The target was large ribosomal subunit protein uL23 from the Parcubacteria group.

Target sequence: MTATGVADRGRILQNPRVTEKVTFLAEKDNVYTFNVTADATKQTVSELITRLYKVHPTKVHILPVPSKRVFVRGKRGVKRGGRKAYVFLKKGEKIELV

Starting minibinder sequence: PSRLEIIDRRFQARMDEYVIRVAKIEDFLEANGASPAAVERVDRRGDALGAEIYEAVNAWMEEQQQ

Folding the sequences together gives this model.
Amino acid sequence: MTATGVADRGRILQNPRVTEKVTFLAEKDNVYTFNVTADATKQTVSELITRLYKVHPTKVHILPVPSKRVFVRGKRGVKRGGRKAYVFLKKGEKIELV
Amino acid sequence: PSRLEIIDRRFQARMDEYVIRVAKIEDFLEANGASPAAVERVDRRGDALGAEIYEAVNAWMEEQQQ
Repeated sequence: MTATGVADRGRILQNPRVTEKVTFLAEKDNVYTFNVTADATKQTVSELITRLYKVHPTKVHILPVPSKRVFVRGKRGVKRGGRKAYVFLKKGEKIELV
Repeated sequence: PSRLEIIDRRFQARMDEYVIRVAKIEDFLEANGASPAAVERVDRRGDALGAEIYEAVNAWMEEQQQ
């Protein structure tokens, strides 16, 4: 049995997105987005967010973000993709992001 | 910010809306008695279509950089 809670936190979440909240015009959804690693699942993200922010995710949806070629300073490169997790919270709960 | 950066940010917002809309459809199905298997099928389809749309738009944006 290997427990690596702190390391797992860093391996599942990369960085919180700058966007505090994703709102859908008519309904004011309570949704937060996070960049997550390839190993993340809906369950592992839900559990981590519950622990880290003491909130109750009602649903987690993960959208793969493809890698794309970019051209920087006259050179070809690759902007790495990843996975974007959408964490839906109970009404009234919030996560403070910077 | 460049024109492509602005377009990319607006596209990201549209994808956020797409994901939220799919989630609301799932909630609607659950509220009307859909089985967990039926909801899961919609969830998987929403993920797959979202990825396909994202890839297509990203390919177009890469063409604009050439």

All structures and binding changes here came from a model's assessment of each predicted interface, not from measurement.

The first candidate combined I20A, D47N and N58I. The binder's Ile20 had rested against target Val31 and Phe88, its Asp47 had bonded to target Lys42 and His61, and its Asn58 had touched target Lys68. Predicted binding was reduced. Ile58 kept its contact, but Ala20 and Asn47 only grazed the target, so lost hydrophobic packing or the missing salt bridge may have been responsible.

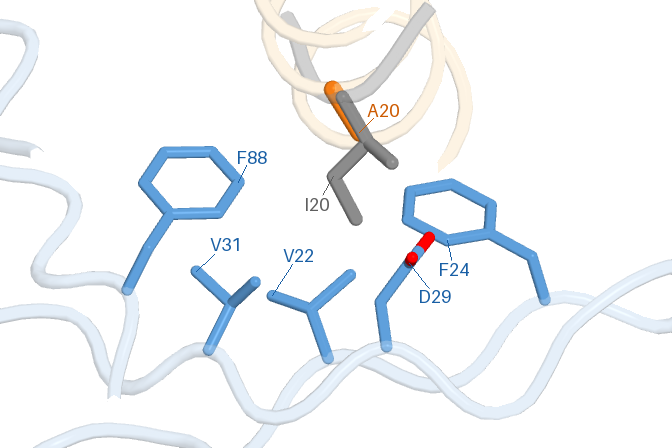
I20A near target Val31 and Phe88, with the old side chain gray, the new one orange and target residues blue. Only one of the repeated predictions is pictured each time, with dashes for its possible hydrogen bonds; the text follows the consensus of the predictions, so the two can differ.

Next came V19L, I20M and Y54M. In the parent, still the starting design, Val19 lay against target His61, Leu63 and Tyr86, Ile20 against target Val31 and Phe88, and Tyr54 against target Leu63, Val65 and Pro66. This candidate ranked far worse. The model could not place it reliably, leaving no contacts to interpret.

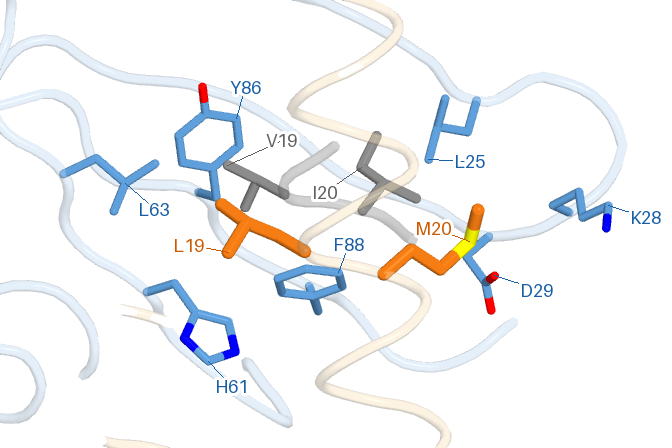
V19L and I20M with target His61, Leu63, Tyr86 and Phe88.

I20D, N58Q and Q66E changed the binder's contacts with target Val31, Phe88 and Lys68, along with a terminal residue that had no steady partner. The calculation disfavored the set. Gln58 moved onto target Pro66, Glu66 stayed free, and Asp20 sat beside target Asp29, probably trading hydrophobic contact for repulsion.

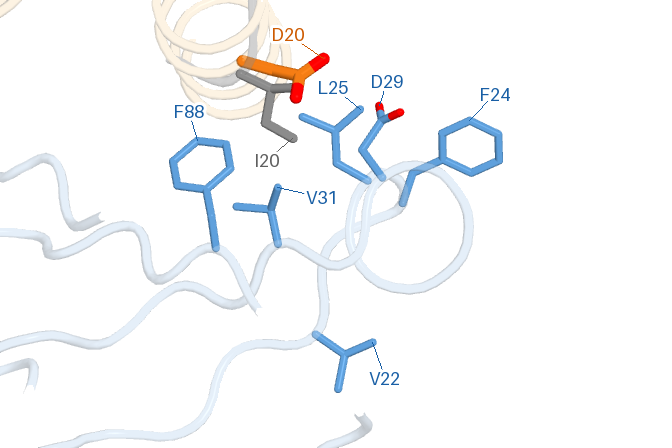
I20D with target Asp29, Val31 and Phe88.

E26Y alone replaced a helix 1 glutamate that formed a salt bridge with target Lys59. It was predicted to impair binding. The tyrosine leaned on target His61, while some packing against target Leu63 and Lys59 disappeared elsewhere. The ring apparently could not make up for the charge pair.

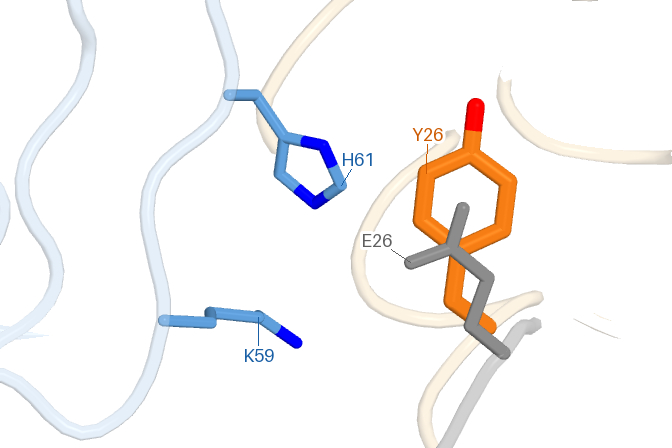
E26Y beside target Lys59 and His61.

E17Q neutralized a helix 1 residue with no lasting target contact. Predicted binding improved, and this candidate became the parent. Gln17 found no partner either, and binder Val19 lost touch with target Leu63, so the contacts did not explain the gain.

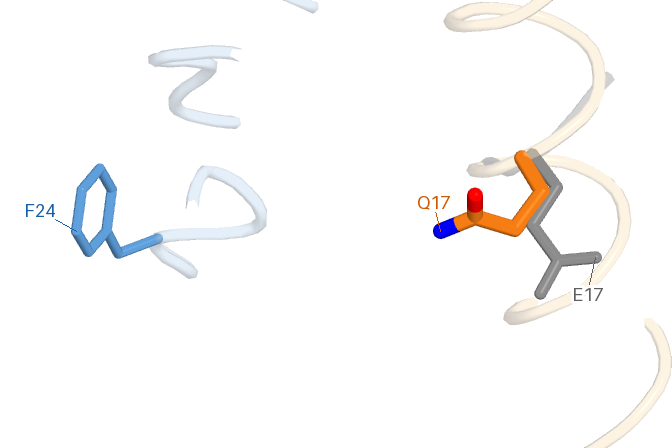
E17Q with target Phe24.

M15Y, D47Y and E62D followed. The parent's Met15 touched target Leu63, its Asp47 paired with target Lys42 and His61, and its Glu62 hydrogen-bonded to the backbone of target Arg69. Predicted binding fell sharply. Tyr15 only brushed target Tyr86, Tyr47 lay on target His61 and Leu63, and Asp62 touched the arginine without the hydrogen bond. Added bulk and lost polar bonds could both have contributed.

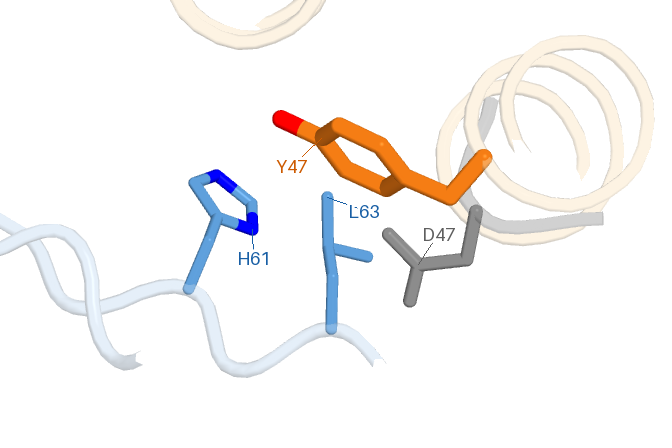
D47Y with target His61 and Leu63, the old binder overlaid on the new pose.

D27E and Y54L altered an aspartate bridged to target Lys59 and a helix 2 tyrosine spanning target Leu63, Val65 and Pro66. The pair ranked better and was carried forward. Glu27 had no steady contact, Leu54 settled against target Leu63 and Pro64, and binder Val19 regained target Leu63. Repacking may have helped, though other contacts were lost and neither replacement was tested alone.

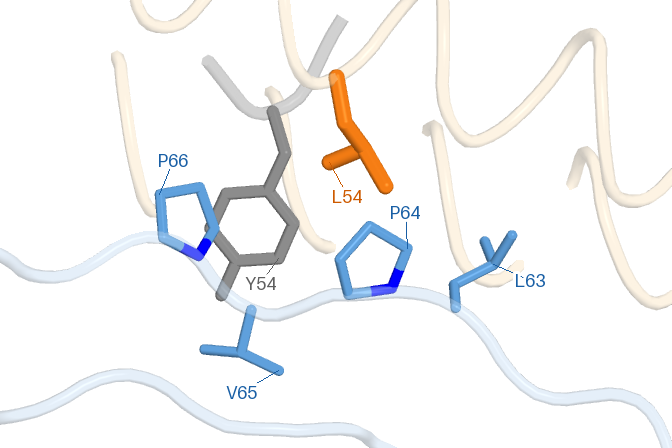
Y54L along target Leu63, Pro64, Val65 and Pro66.

A23I enlarged an alanine tucked against target Lys59 and Phe88, while D47K reversed the charge facing target Lys42 and His61. The calculation strongly disfavored this candidate. The binder shifted, putting Ile23 on target His61 and Phe88 and Lys47 on target Leu63. Crowding by the isoleucine and loss of the salt bridge were both plausible causes.

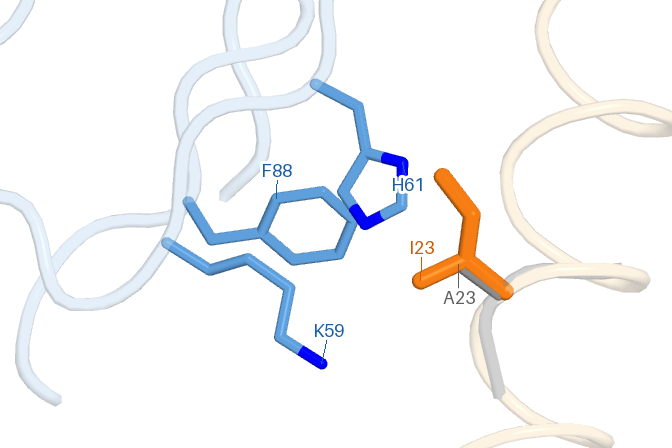
A23I with target Lys59, His61 and Phe88, the old binder overlaid on the new pose.

D8Y and V22T replaced an aspartate paired with target Lys68 and a valine that scarcely reached target His61. Predicted binding was reduced. Tyr8 found target Phe71 and Thr22 remained peripheral, suggesting that the aromatic contact did not repay the lost salt bridge.

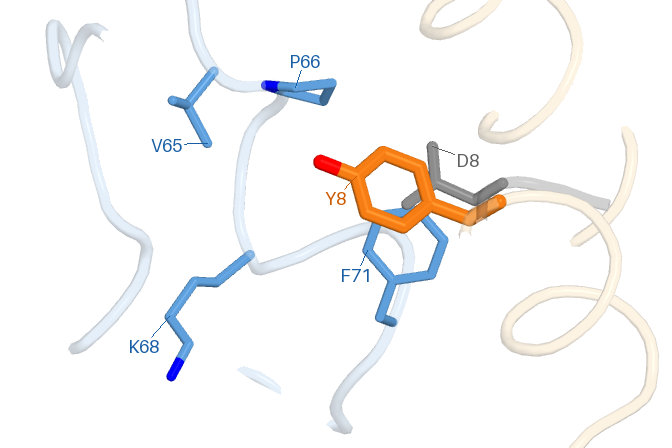
D8Y with target Lys68 and Phe71.

A23S came with the reversion L54Y. The parent's Ala23 met target Lys59 and Phe88, and its Leu54 met target Leu63 and Pro64. The candidate ranked worse. Ser23 kept the same neighbors, and Tyr54 recovered its original ones. A hydroxyl in the alanine's snug site may have been costly, although its effect was not isolated.

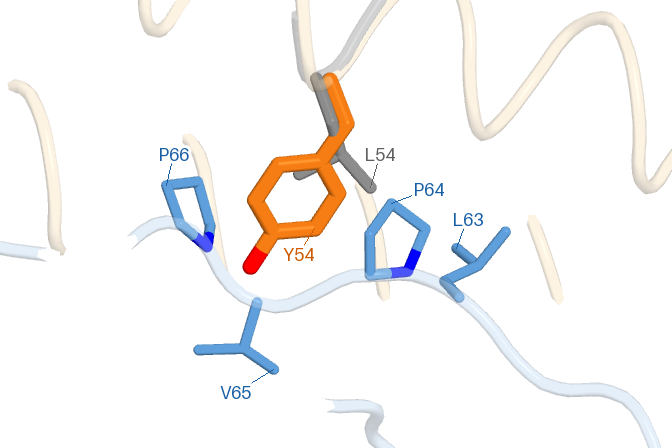
L54Y along target Leu63, Pro64, Val65 and Pro66.

L54Y appeared again with D43S and D47M, which removed two helix 2 aspartates that each bonded to target Lys42 and His61. This combination was favored by the calculation and became the parent. Ser43 made only glancing contact, Met47 lay across target His61 and Leu63, and Tyr54 again covered target Leu63, Val65 and Pro66. Binder Asp8 also gained a salt bridge to target Lys79. A flexible hydrophobic side chain may have suited this strand better than a carboxylate, but the credit belonged to the set.

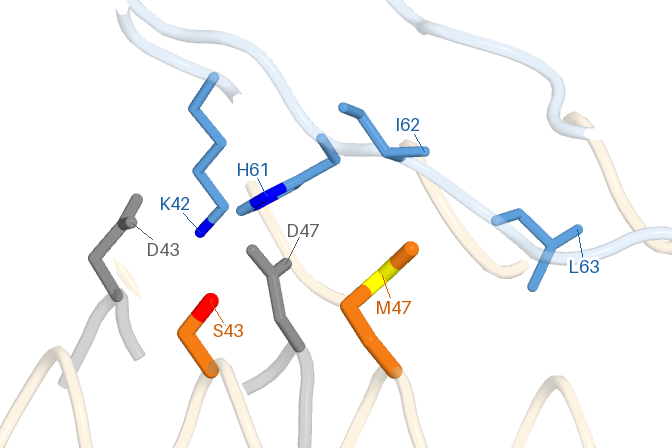
D47M and D43S with target Lys42, His61 and Leu63.

A13R changed a binder position without a steady partner, and V19A shortened the valine resting on target His61 and Tyr86. Together they were predicted to impair binding severely. Arg13 stayed unengaged, while Ala19 kept target Tyr86 but exchanged its packing on the histidine for a backbone hydrogen bond. The alanine probably left this site underfilled.

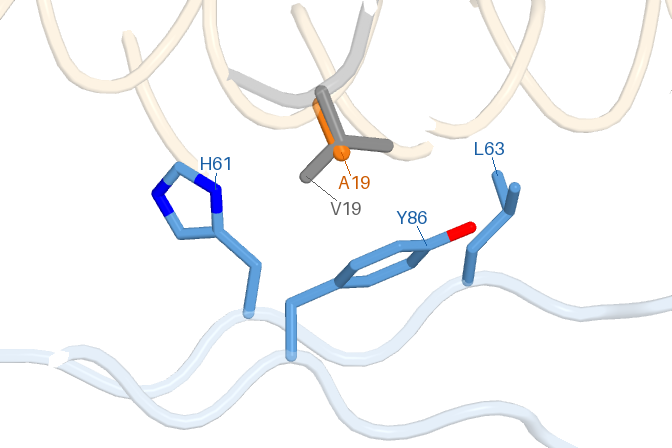
V19A with target His61, Leu63 and Tyr86.

Another candidate carried Q12F, D16N and S43T. The parent's Gln12 skimmed target Lys79, and its Ser43 skimmed target Lys42 and His61. Its Asp16 formed a salt bridge with target Lys84, hydrogen-bonded to target Tyr86 and touched target Val22. The result ranked far worse. Phe12 packed against target Lys84 and Thr43 against target His61, while Asn16 hydrogen-bonded to both the lysine and the tyrosine. Losing the charge was a likely cost, though the other replacements could have added to it.

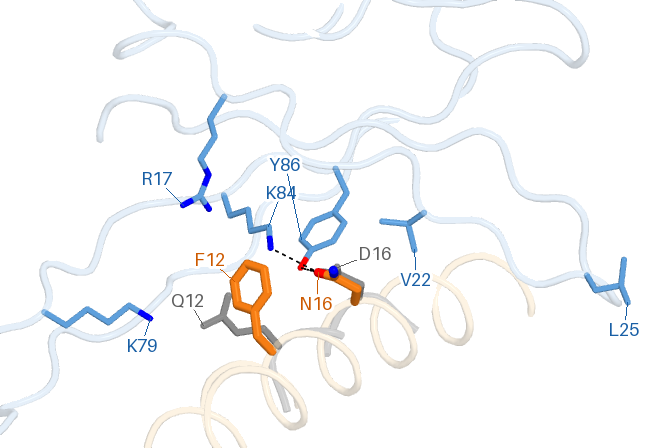
D16N and Q12F with target Val22, Lys79, Lys84 and Tyr86.

D8N neutralized the binder's partner for target Lys68 and Lys79, and E26D shortened its partner for target Lys59 and His61. Predicted binding declined. Asp26 preserved its bonds, whereas Asn8 lost steady contact, which pointed tentatively to the missing charge at position 8.

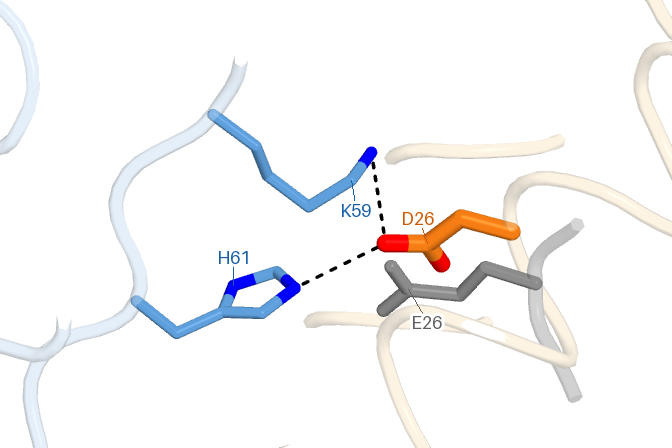
E26D beside target Lys59 and His61.

D8R reversed that same aspartate's charge, alongside M47T at the methionine covering target His61 and Leu63. The pair was heavily disfavored by the calculation. Arg8 sat near target Lys68, and Thr47 hardly reached the strand, consistent with repulsion compounded by lost packing.

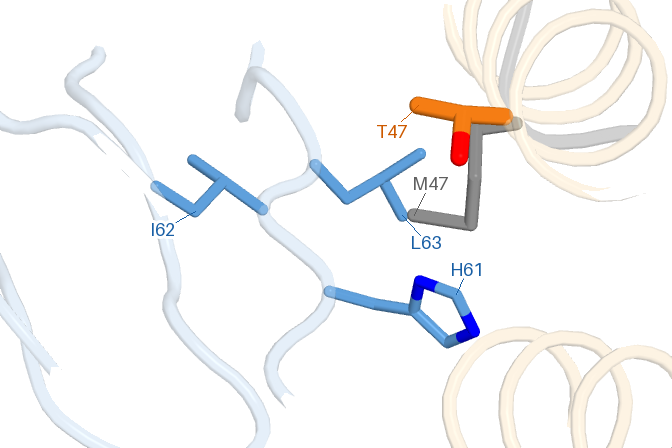
M47T with target His61, Ile62 and Leu63.

G46A added a methyl group at a helix 2 position lacking steady target contact. Predicted binding was essentially unchanged, and the parent was retained. Ala46 likewise stayed clear of the target, which probably explained the indifference.

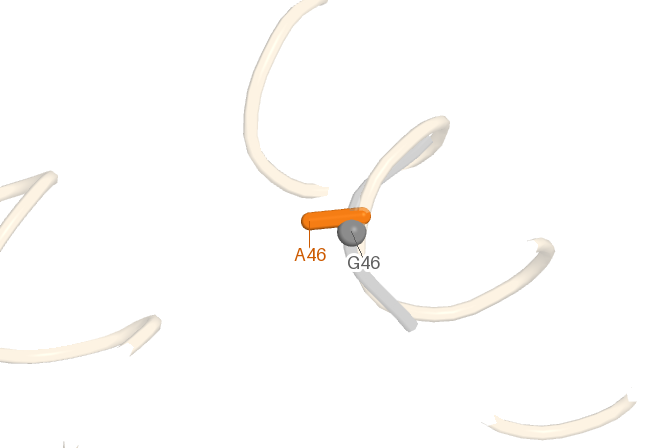
G46A, with no target residue near enough to draw.

The best design overall carried E17Q, D27E, D43S and D47M, with Tyr54 restored, and its confidently predicted interface ranked far better than the start.

Final sequence: PSRLEIIDRRFQARMDQYVIRVAKIEEFLEANGASPAAVERVSRRGMALGAEIYEAVNAWMEEQQQ

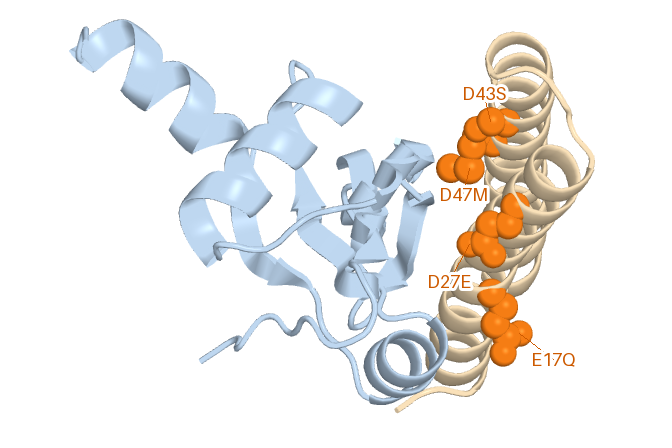
The final complex, with the target pale blue, the binder pale orange and side chains that differ from the start as orange spheres.

Taken together, the predictions favored a binder that covered the target's exposed strands with closely fitted hydrophobic side chains. On helix 1, that meant Val19 against target His61 and Tyr86, Ile20 against target Val31 and Phe88, and a small Ala23 against target Lys59 and Phe88. On helix 2, it meant Met47, accompanied by Ser43, over target His61 and Leu63, and tyrosine or leucine at position 54 beside target Leu63. Around this patch, the calculation preferred acids facing lysines: binder Asp8 for target Lys68 and Lys79, Asp16 for target Lys84, and Glu26 for target Lys59.

Candidates ranked worse when they removed those acids, brought like charges together, resized binder positions 19, 20 or 23, or put a short polar, aromatic or basic replacement at position 47. Most of these preferences were inferred from combined replacements, with the acid at position 26 having the most direct support.